The target is a DUF4174 domain-containing protein from Thalassobaculum.

Target sequence: MNRRKILTLAGAGLVALAARPAQAGLLDKYRWKRRLLLVFAPVKPHPNLVVQRQRLKDAAAGLKEREVTIIEVVQDSVFVDGKLAIELNAKNLRKEFDTTIVEFNVVLIGKDGGEKLRRDEAVQVEELFKTIDAMPMRQQEMRQRGQKT

Starting minibinder: QRDFDFDDAKLLSVEVYPGKGPDNYIVIARFEKANGDIRYIVIKKDGKKQTTKYFTPEEYKNLKFKPEYARYIR

Computed backbone of the complex, before any changes:
């Protein structure tokens, strides 16, 4: 209800319980295969980008176990797991995920394509893992691999 | 309603001025709009507080004299 809109939804009783779905298109190939961690930054030396990169590097094994693909959008460049991805457009990704070229954002997208977490500062990896590990699909994955603790 | 149309602007420069720790910094972005106008977008993070302000070149030239910006801009 962010502006005048003809809203046909019954707002009463409808809880905003579902994560906002990621917009279709640019990242559809990851749907049902990978979790996405999108990191948007205006510049390489942005303090939150520097901190976020170090935290992610330090937690690489846990991110791999949780099947997370890291997508960094920095100025006009997009990197997928650290490699330049010329097929992805930074401006279009910012539009898709509701951010701007001057903002820092971290966005976690589940395998279902839904937005699960959004922050405007670097996120602790423990918070990311807690969010992922609470997802039903993640819990099923852990049972299938025999991980009980 | 957006305060600035990023689709109709060319990024000319962007710089970060860090303070102490990762929660204190200023990002200054300079844009040229399609009509040739220059605009500065300044994002200031000061602890938990983050603000975004838009400046004309005239307004921008005076920022280094304002206390809330002077501690970051040298």
């Amino acid at each position: 209800m962010n502006r005048r809109k003809i809203l046909t939804l019954a707002g009463a009783g409808l809880v905003a319980l579902a994560a906002r779905p990621a917009q279709a298109g640019l990242l559809d190939k990851y749907r049902w295969k990978r979790r996405l961690l999108l990191v948007f930054a205006p510049v390489k030396p942005h303090p939150n980008l520097v901190v976020q990169r170090q935290r992610l590097k330090d937690a690489a094994a846990g991110l791999k176990e949780r099947e997370v693909t890291i997508i960094e959008v920095v100025q006009d460049s997009v990197f997928v797991d650290g490699k330049l991805a010329i097929e992805l457009n930074a401006k279009n990704l910012r539009k898709e995920f509701d951010t701007t070229i001057v903002e820092f954002n971290v966005v976690l997208i589940g395998k279902d394509g839904g937005e699960k977490l959004r922050r405007d500062e670097a996120v602790q990896v423990e918070e990311l893992f807690k969010t992922i590990d609470a997802m039903p699909m993640r819990q099923q994955e852990m049972r299938q691999r025999g991980q009980k603790t | 309603q957006r305060d600035f149309d990023f689709d109709d602007a060319k990024l000319l420069s962007v710089e970060v001025y860090p303070g102490k720790g990762p929660d204190n910094y200023i990002v200054i972005a300079r844009f040229e709009k399609a009509n040739g106008d220059i605009r500065y977008i300044v994002i200031k993070k000061d602890g938990k507080k983050q603000t975004t302000k838009y400046f004309t070149p005239e307004e921008y030239k005076n920022l280094k004299f304002k206390p809330e910006y002077a501690r970051y801009i040298r």

Every structure and outcome here was predicted by computer, and none was measured in a lab.

## Variant 1: F6Y+L11Q

The binder's loop residue F6 rested against target T100, I101 and V102, while L11, on strand 1, grazed target Q75 and I101. The model suggested that F6Y+L11Q left affinity lower than before. No reliable bound arrangement emerged. Both edits added polarity beside a largely hydrophobic patch, a plausible cost that could not be assigned to either alone. The starting design remained the baseline.

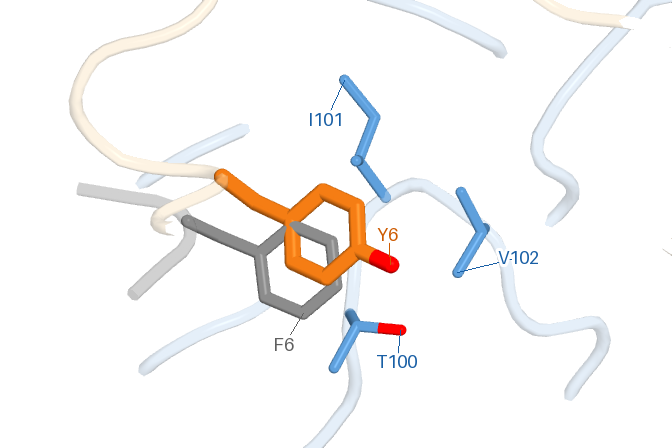
F6Y beside target T100, I101 and V102, with the old side chain gray, the new one orange and target residues blue. These views use one predicted model apiece and draw its polar contacts as dashes; the text goes by what most predictions agree on, which may be fewer bonds.

## Variant 2: D7K+F31M

Binder D7, in a loop, formed a salt bridge with target K95, and F31, on strand 2, touched target I101 and V102. The binder bearing D7K+F31M was predicted to engage the target less tightly than the baseline and was dropped. Its placement was uncertain. Repulsion between two lysines, loss of the aromatic ring, or both may have been responsible.

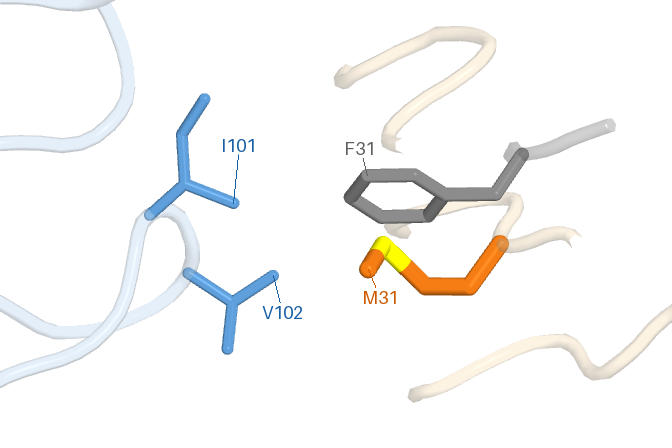
F31M near target I101 and V102.

## Variant 3: D23N

The binder's loop residue D23 held its negative charge close to another, on target E121. Introducing D23N improved predicted binding, making this the new baseline. N23 formed a hydrogen bond to target N48. The neutral amide probably relieved the repulsion while keeping a similar size and shape.

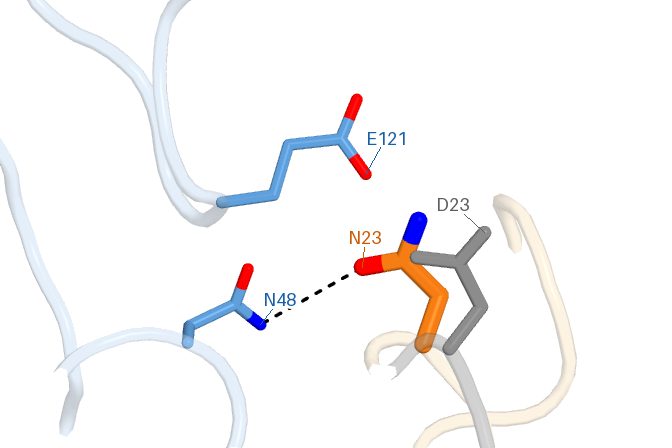
D23N with target N48 and E121.

## Variant 4: V27N

On binder strand 2, V27 lay against target P42. The computed outcome of V27N was a loss of engagement, so valine stayed. N27 still touched P42 and hydrogen-bonded to the backbone of target V102, a residue that binder A29 now also contacted. These additions may not have repaid the cost of stripping water from an amide in nonpolar surroundings.

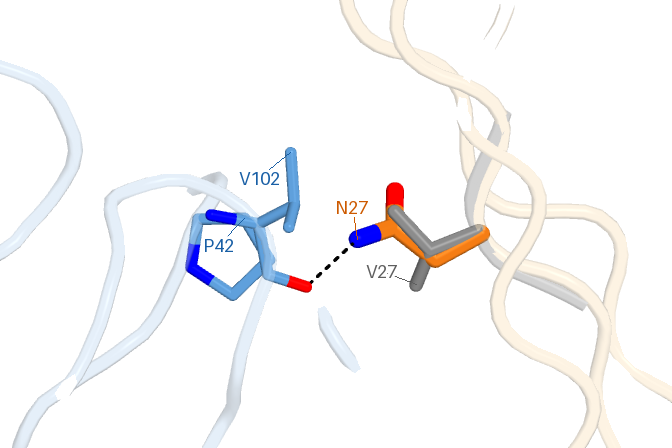
V27N near target P42 and V102, with the old binder superimposed on the new pose.

## Variant 5: Y25E

Binder Y25, also on strand 2, hydrogen-bonded to target H46 and leaned on both H46 and P47. According to the model, Y25E likely diminished binding greatly, and it was discarded. The complex could not be modelled with confidence. Trading a broad ring for a flexible, charged side chain probably removed important packing.

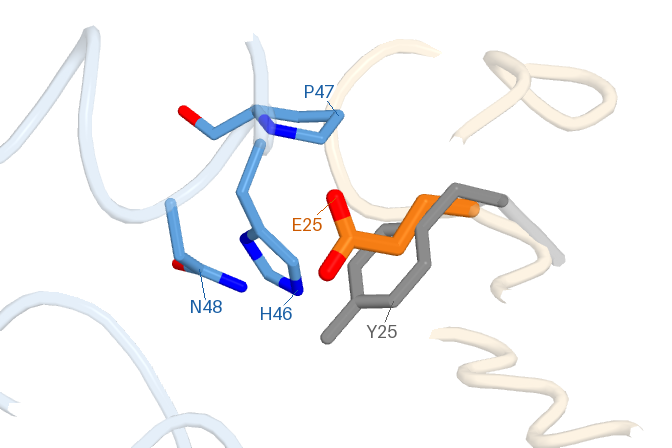
Y25E overlaid on the earlier design's pose, beside target H46, P47 and N48.

## Variant 6: V14I

On binder strand 1, V14 contacted target V43. The predicted effect of V14I on binding was favorable, and the edit joined D23N in the baseline. I14 reached target P42 and V102 as well as V43, suggesting that the extra carbon fitted this hydrophobic surface.

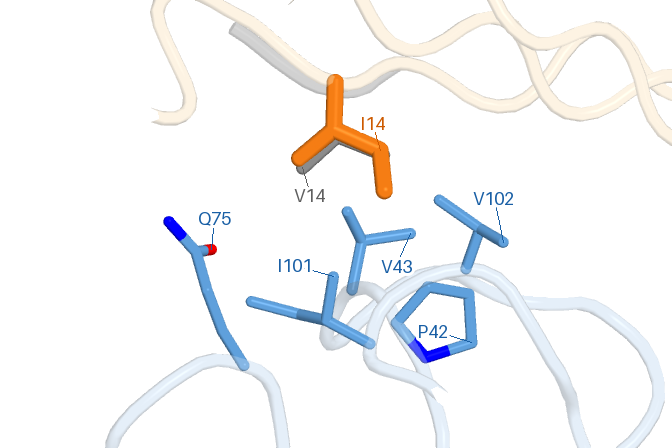
V14I among target P42, V43, Q75, I101 and V102.

## Variant 7: Y25F

Y25F removed the hydroxyl from the binder tyrosine that met target H46 and P47. The model suggested that affinity stayed about where it was, and the baseline stood. F25 kept both packing contacts but lost the hydrogen bond to H46, while binder N23 lost its links to target N48 and E121. The ring apparently mattered more than these hydrogen bonds.

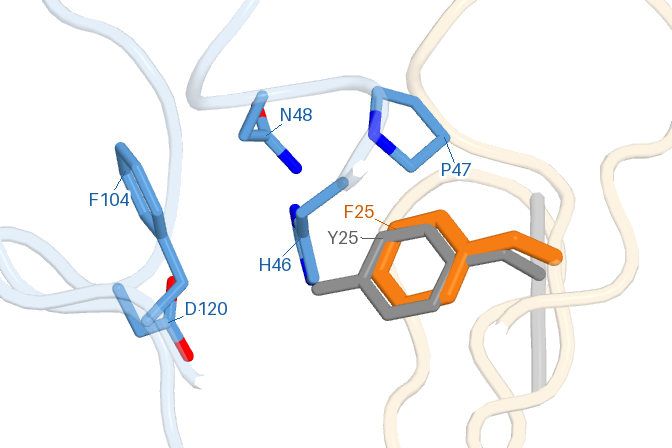
Y25F with target H46, P47, N48, F104 and D120.

## Variant 8: D3Q+Y25W

Binder D3, in a loop, had no lasting target contact, whereas Y25 sat against target H46 and P47. With D3Q+Y25W, the binder was expected to hold about as tightly as the baseline, and neither edit was kept. Q3 remained unengaged, and W25 preserved the ring contacts. Binder V16 traded target P47 for H46, and binder N23 lost both hydrogen bonds. The site seemed to accept a larger aromatic group.

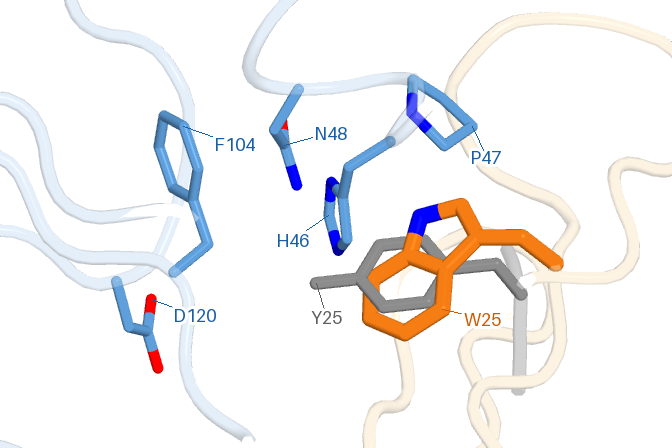
Y25W with target H46, P47, N48, F104 and D120.

## Variant 9: L11V+P22D

Binder L11 brushed target Q75 and I101. Loop residue P22 touched target P47 and V51, its backbone hydrogen-bonding to target N48. Introducing L11V+P22D made little difference to predicted binding, so the baseline held. The binder shifted: V11 settled against I101, and D22 retained only V51. Binder I14 and I43 lost contact with target V102 and E103, respectively. Gains and losses may have cancelled.

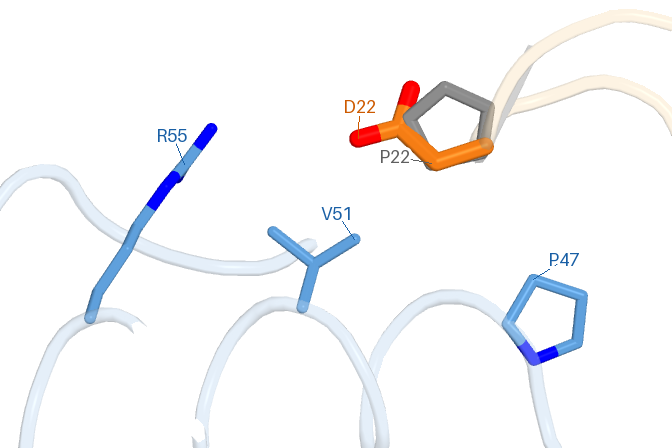
P22D near target P47, V51 and R55.

## Variant 10: I14T

Binder I14 spanned target P42, V43 and V102. The computed outcome of I14T was essentially no change in engagement, and isoleucine stayed. T14 touched only V43, and binder V16 lost target P45. The contacts did not explain this tolerance, which cautioned against crediting isoleucine's earlier gain entirely to its longer reach.

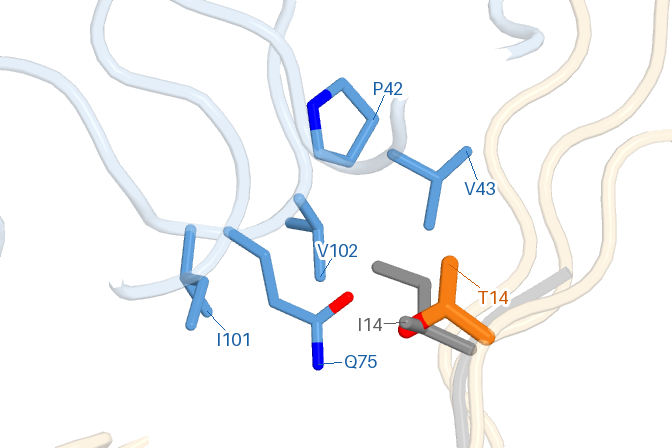
I14T among target P42, V43, Q75, I101 and V102.

## Variant 11: Q1Y+V16T

The binder's terminal Q1 had no stable partner, while V16, on strand 1, lay against target V43, P45 and P47. From what the model said, Q1Y+V16T likely diminished binding, and the pair was dropped. Y1 found no partner either, and T16 touched target H46 and P47 but left V43 and P45. A hydroxyl on this nonpolar surface seemed the likelier cause, though it was not tested alone.

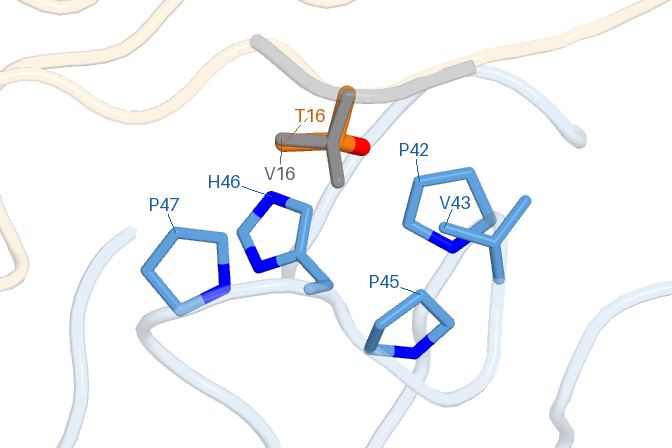
V16T beside target P42, V43, P45, H46 and P47.

## Variant 12: Y25M+K45H

Binder Y25 covered target H46 and P47, and K45, on strand 3, formed salt bridges with target D120 and E121. The predicted effect of Y25M+K45H on binding was strongly unfavorable, leaving the baseline in place. No trustworthy pose emerged. Methionine lacks a flat ring and histidine is mostly uncharged at neutral pH, so packing and charge pairing may both have suffered.

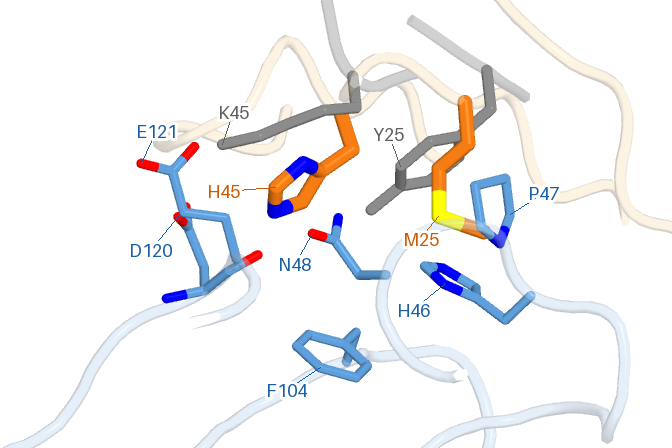
Y25M+K45H overlaid on the earlier design's pose, near target H46, P47, D120 and E121.

## Variant 13: Q1N

Q1N shortened the binder's first side chain, which made no persistent target contact. The model left affinity roughly where it was, and the edit was not adopted. N1 was equally unengaged, as might be expected at a free chain end. Binder V16 lost target P47 without evident cost.

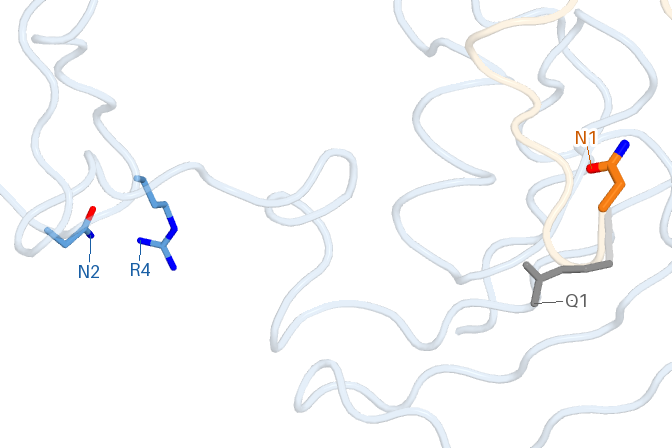
Q1N with target N2 and R4.

## Variant 14: Y25F+F31Y

On binder strand 2, Y25 met target H46 and P47, and F31 met target I101 and V102. The binder bearing Y25F+F31Y was predicted to engage far less tightly than the baseline and was set aside. F25 kept its packing and binder N23 lost its contacts, as with Y25F alone, but Y31 only skimmed I101 and V102. Because Y25F alone had been neutral, the comparison implicated F31Y, at least in this pairing. Its hydroxyl probably suited the hydrophobic patch poorly.

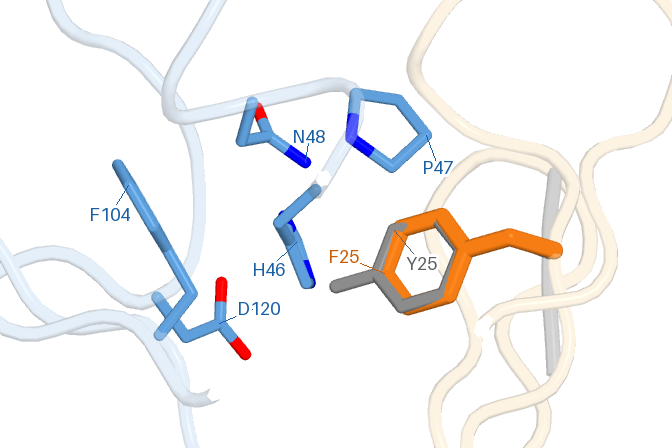
Y25F beside target H46, P47, N48, F104 and D120.

## Variant 15: N23T

The binder's loop residue N23 hydrogen-bonded to target N48 and E121 and also rested against the latter. Introducing N23T brought a decline in predicted binding, so asparagine stayed. T23 scarcely reached E121, and binder V27 lost target P42. Other variants had shed those hydrogen bonds harmlessly, so threonine's branched shape may also have disturbed the loop.

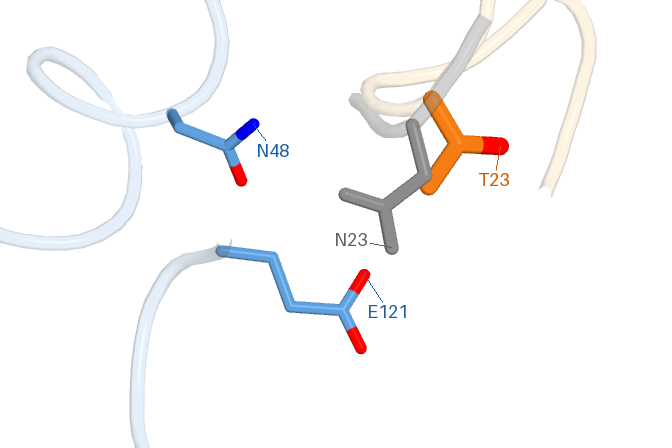
N23T with target N48 and E121.

## Variant 16: F6Y+P18L

Binder F6 lay on target T100, I101 and V102, while P18, on strand 1, made glancing contact with target P47. The computed outcome of F6Y+P18L was a large loss of engagement, and neither edit was kept. L18 pressed against P47, but Y6 lost I101 and binder N23 stopped packing against target E121. F6Y had now appeared in two losing pairs, suggesting an unwelcome hydroxyl without isolating its effect.

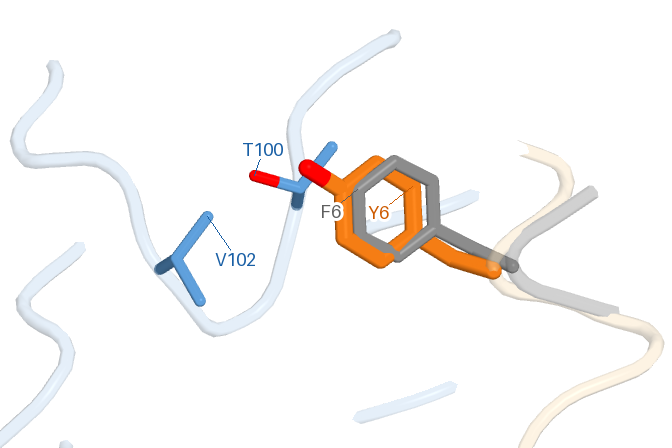
F6Y near target T100 and V102, with the old binder superimposed on the new pose.

## Variant 17: P22V+I43R

Binder P22 contacted target P47, N48 and V51, and I43, on strand 3, touched target V102 and E103. According to the model, P22V+I43R likely enhanced binding, and both edits entered the baseline. V22 kept P47 and the backbone hydrogen bond to N48. R43 preserved isoleucine's packing and added a salt bridge to E103.

Elsewhere, binder D7 gained a backbone hydrogen bond to target K91, binder I14 reached target Q75 and I101, and binder F6 left its hydrophobic patch. Arginine's long stem and charged tip plausibly suited the mixed surface, but the gain belonged to the pair.

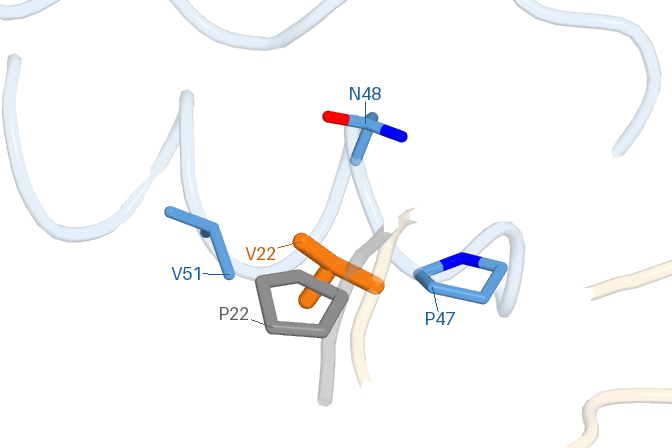
P22V beside target P47, N48 and V51.

## Variant 18: F6P+K45R

By now, binder F6 only brushed target K91, and K45 formed a salt bridge with target D120. The predicted effect of F6P+K45R on binding was favorable, and both edits were kept. P6 made no lasting contact, while R45 retained the bridge and added a hydrogen bond to the D120 backbone. Binder D7 gained packing against K91, and binder F31 lost target I101. Arginine's extra hydrogen-bond donors may have helped, as may proline's stiffening of the loop.

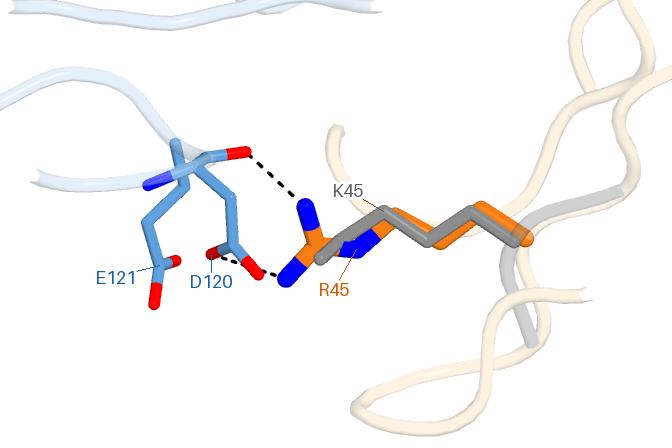
K45R with target D120 and E121.

## The resulting design

The best design carried F6P+V14I+P22V+D23N+I43R+K45R. It was predicted to bind far better than the start, with a confidently modelled interface.

Final sequence: QRDFDPDDAKLLSIEVYPGKGVNNYIVIARFEKANGDIRYIVRKRDGKKQTTKYFTPEEYKNLKFKPEYARYIR

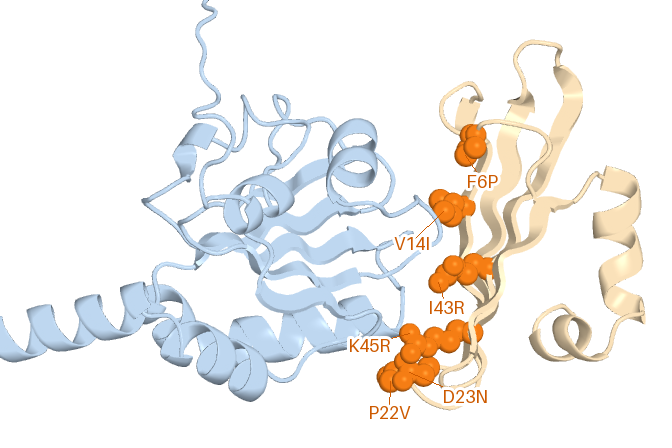
The final complex, with the target pale blue, the binder pale orange and side chains changed from the start as orange spheres.

## What this target wants

The predictions favored a nonpolar center. On the binder, that meant an aromatic ring at position 25 against target H46 and P47, with tyrosine, phenylalanine and tryptophan all tolerated. Binder I14, V16, V27 and I41 together covered target P42, V43, P45, I101 and V102, although position 14 also accepted threonine.

Around that center, they favored complementary polar groups: binder D7 facing target K95, and arginines at binder positions 43 and 45 facing target E103 and D120. Each arginine arrived with another edit, so its own contribution remained uncertain. Asparagine did best of the residues tried at binder position 23, beside target N48 and E121. The backbone of binder V22 also hydrogen-bonded to target N48, and binder Q50 to target D120.

The predictions argued against an acid at binder position 23 or 25, threonine at 23 and asparagine at 27. Paired edits also cautioned against hydroxyls at binder positions 6, 16 and especially 31, and against giving up the matching charges at 7 and 45. An added hydrogen bond was no guarantee of better predicted binding when it brought a polar group onto a hydrophobic surface.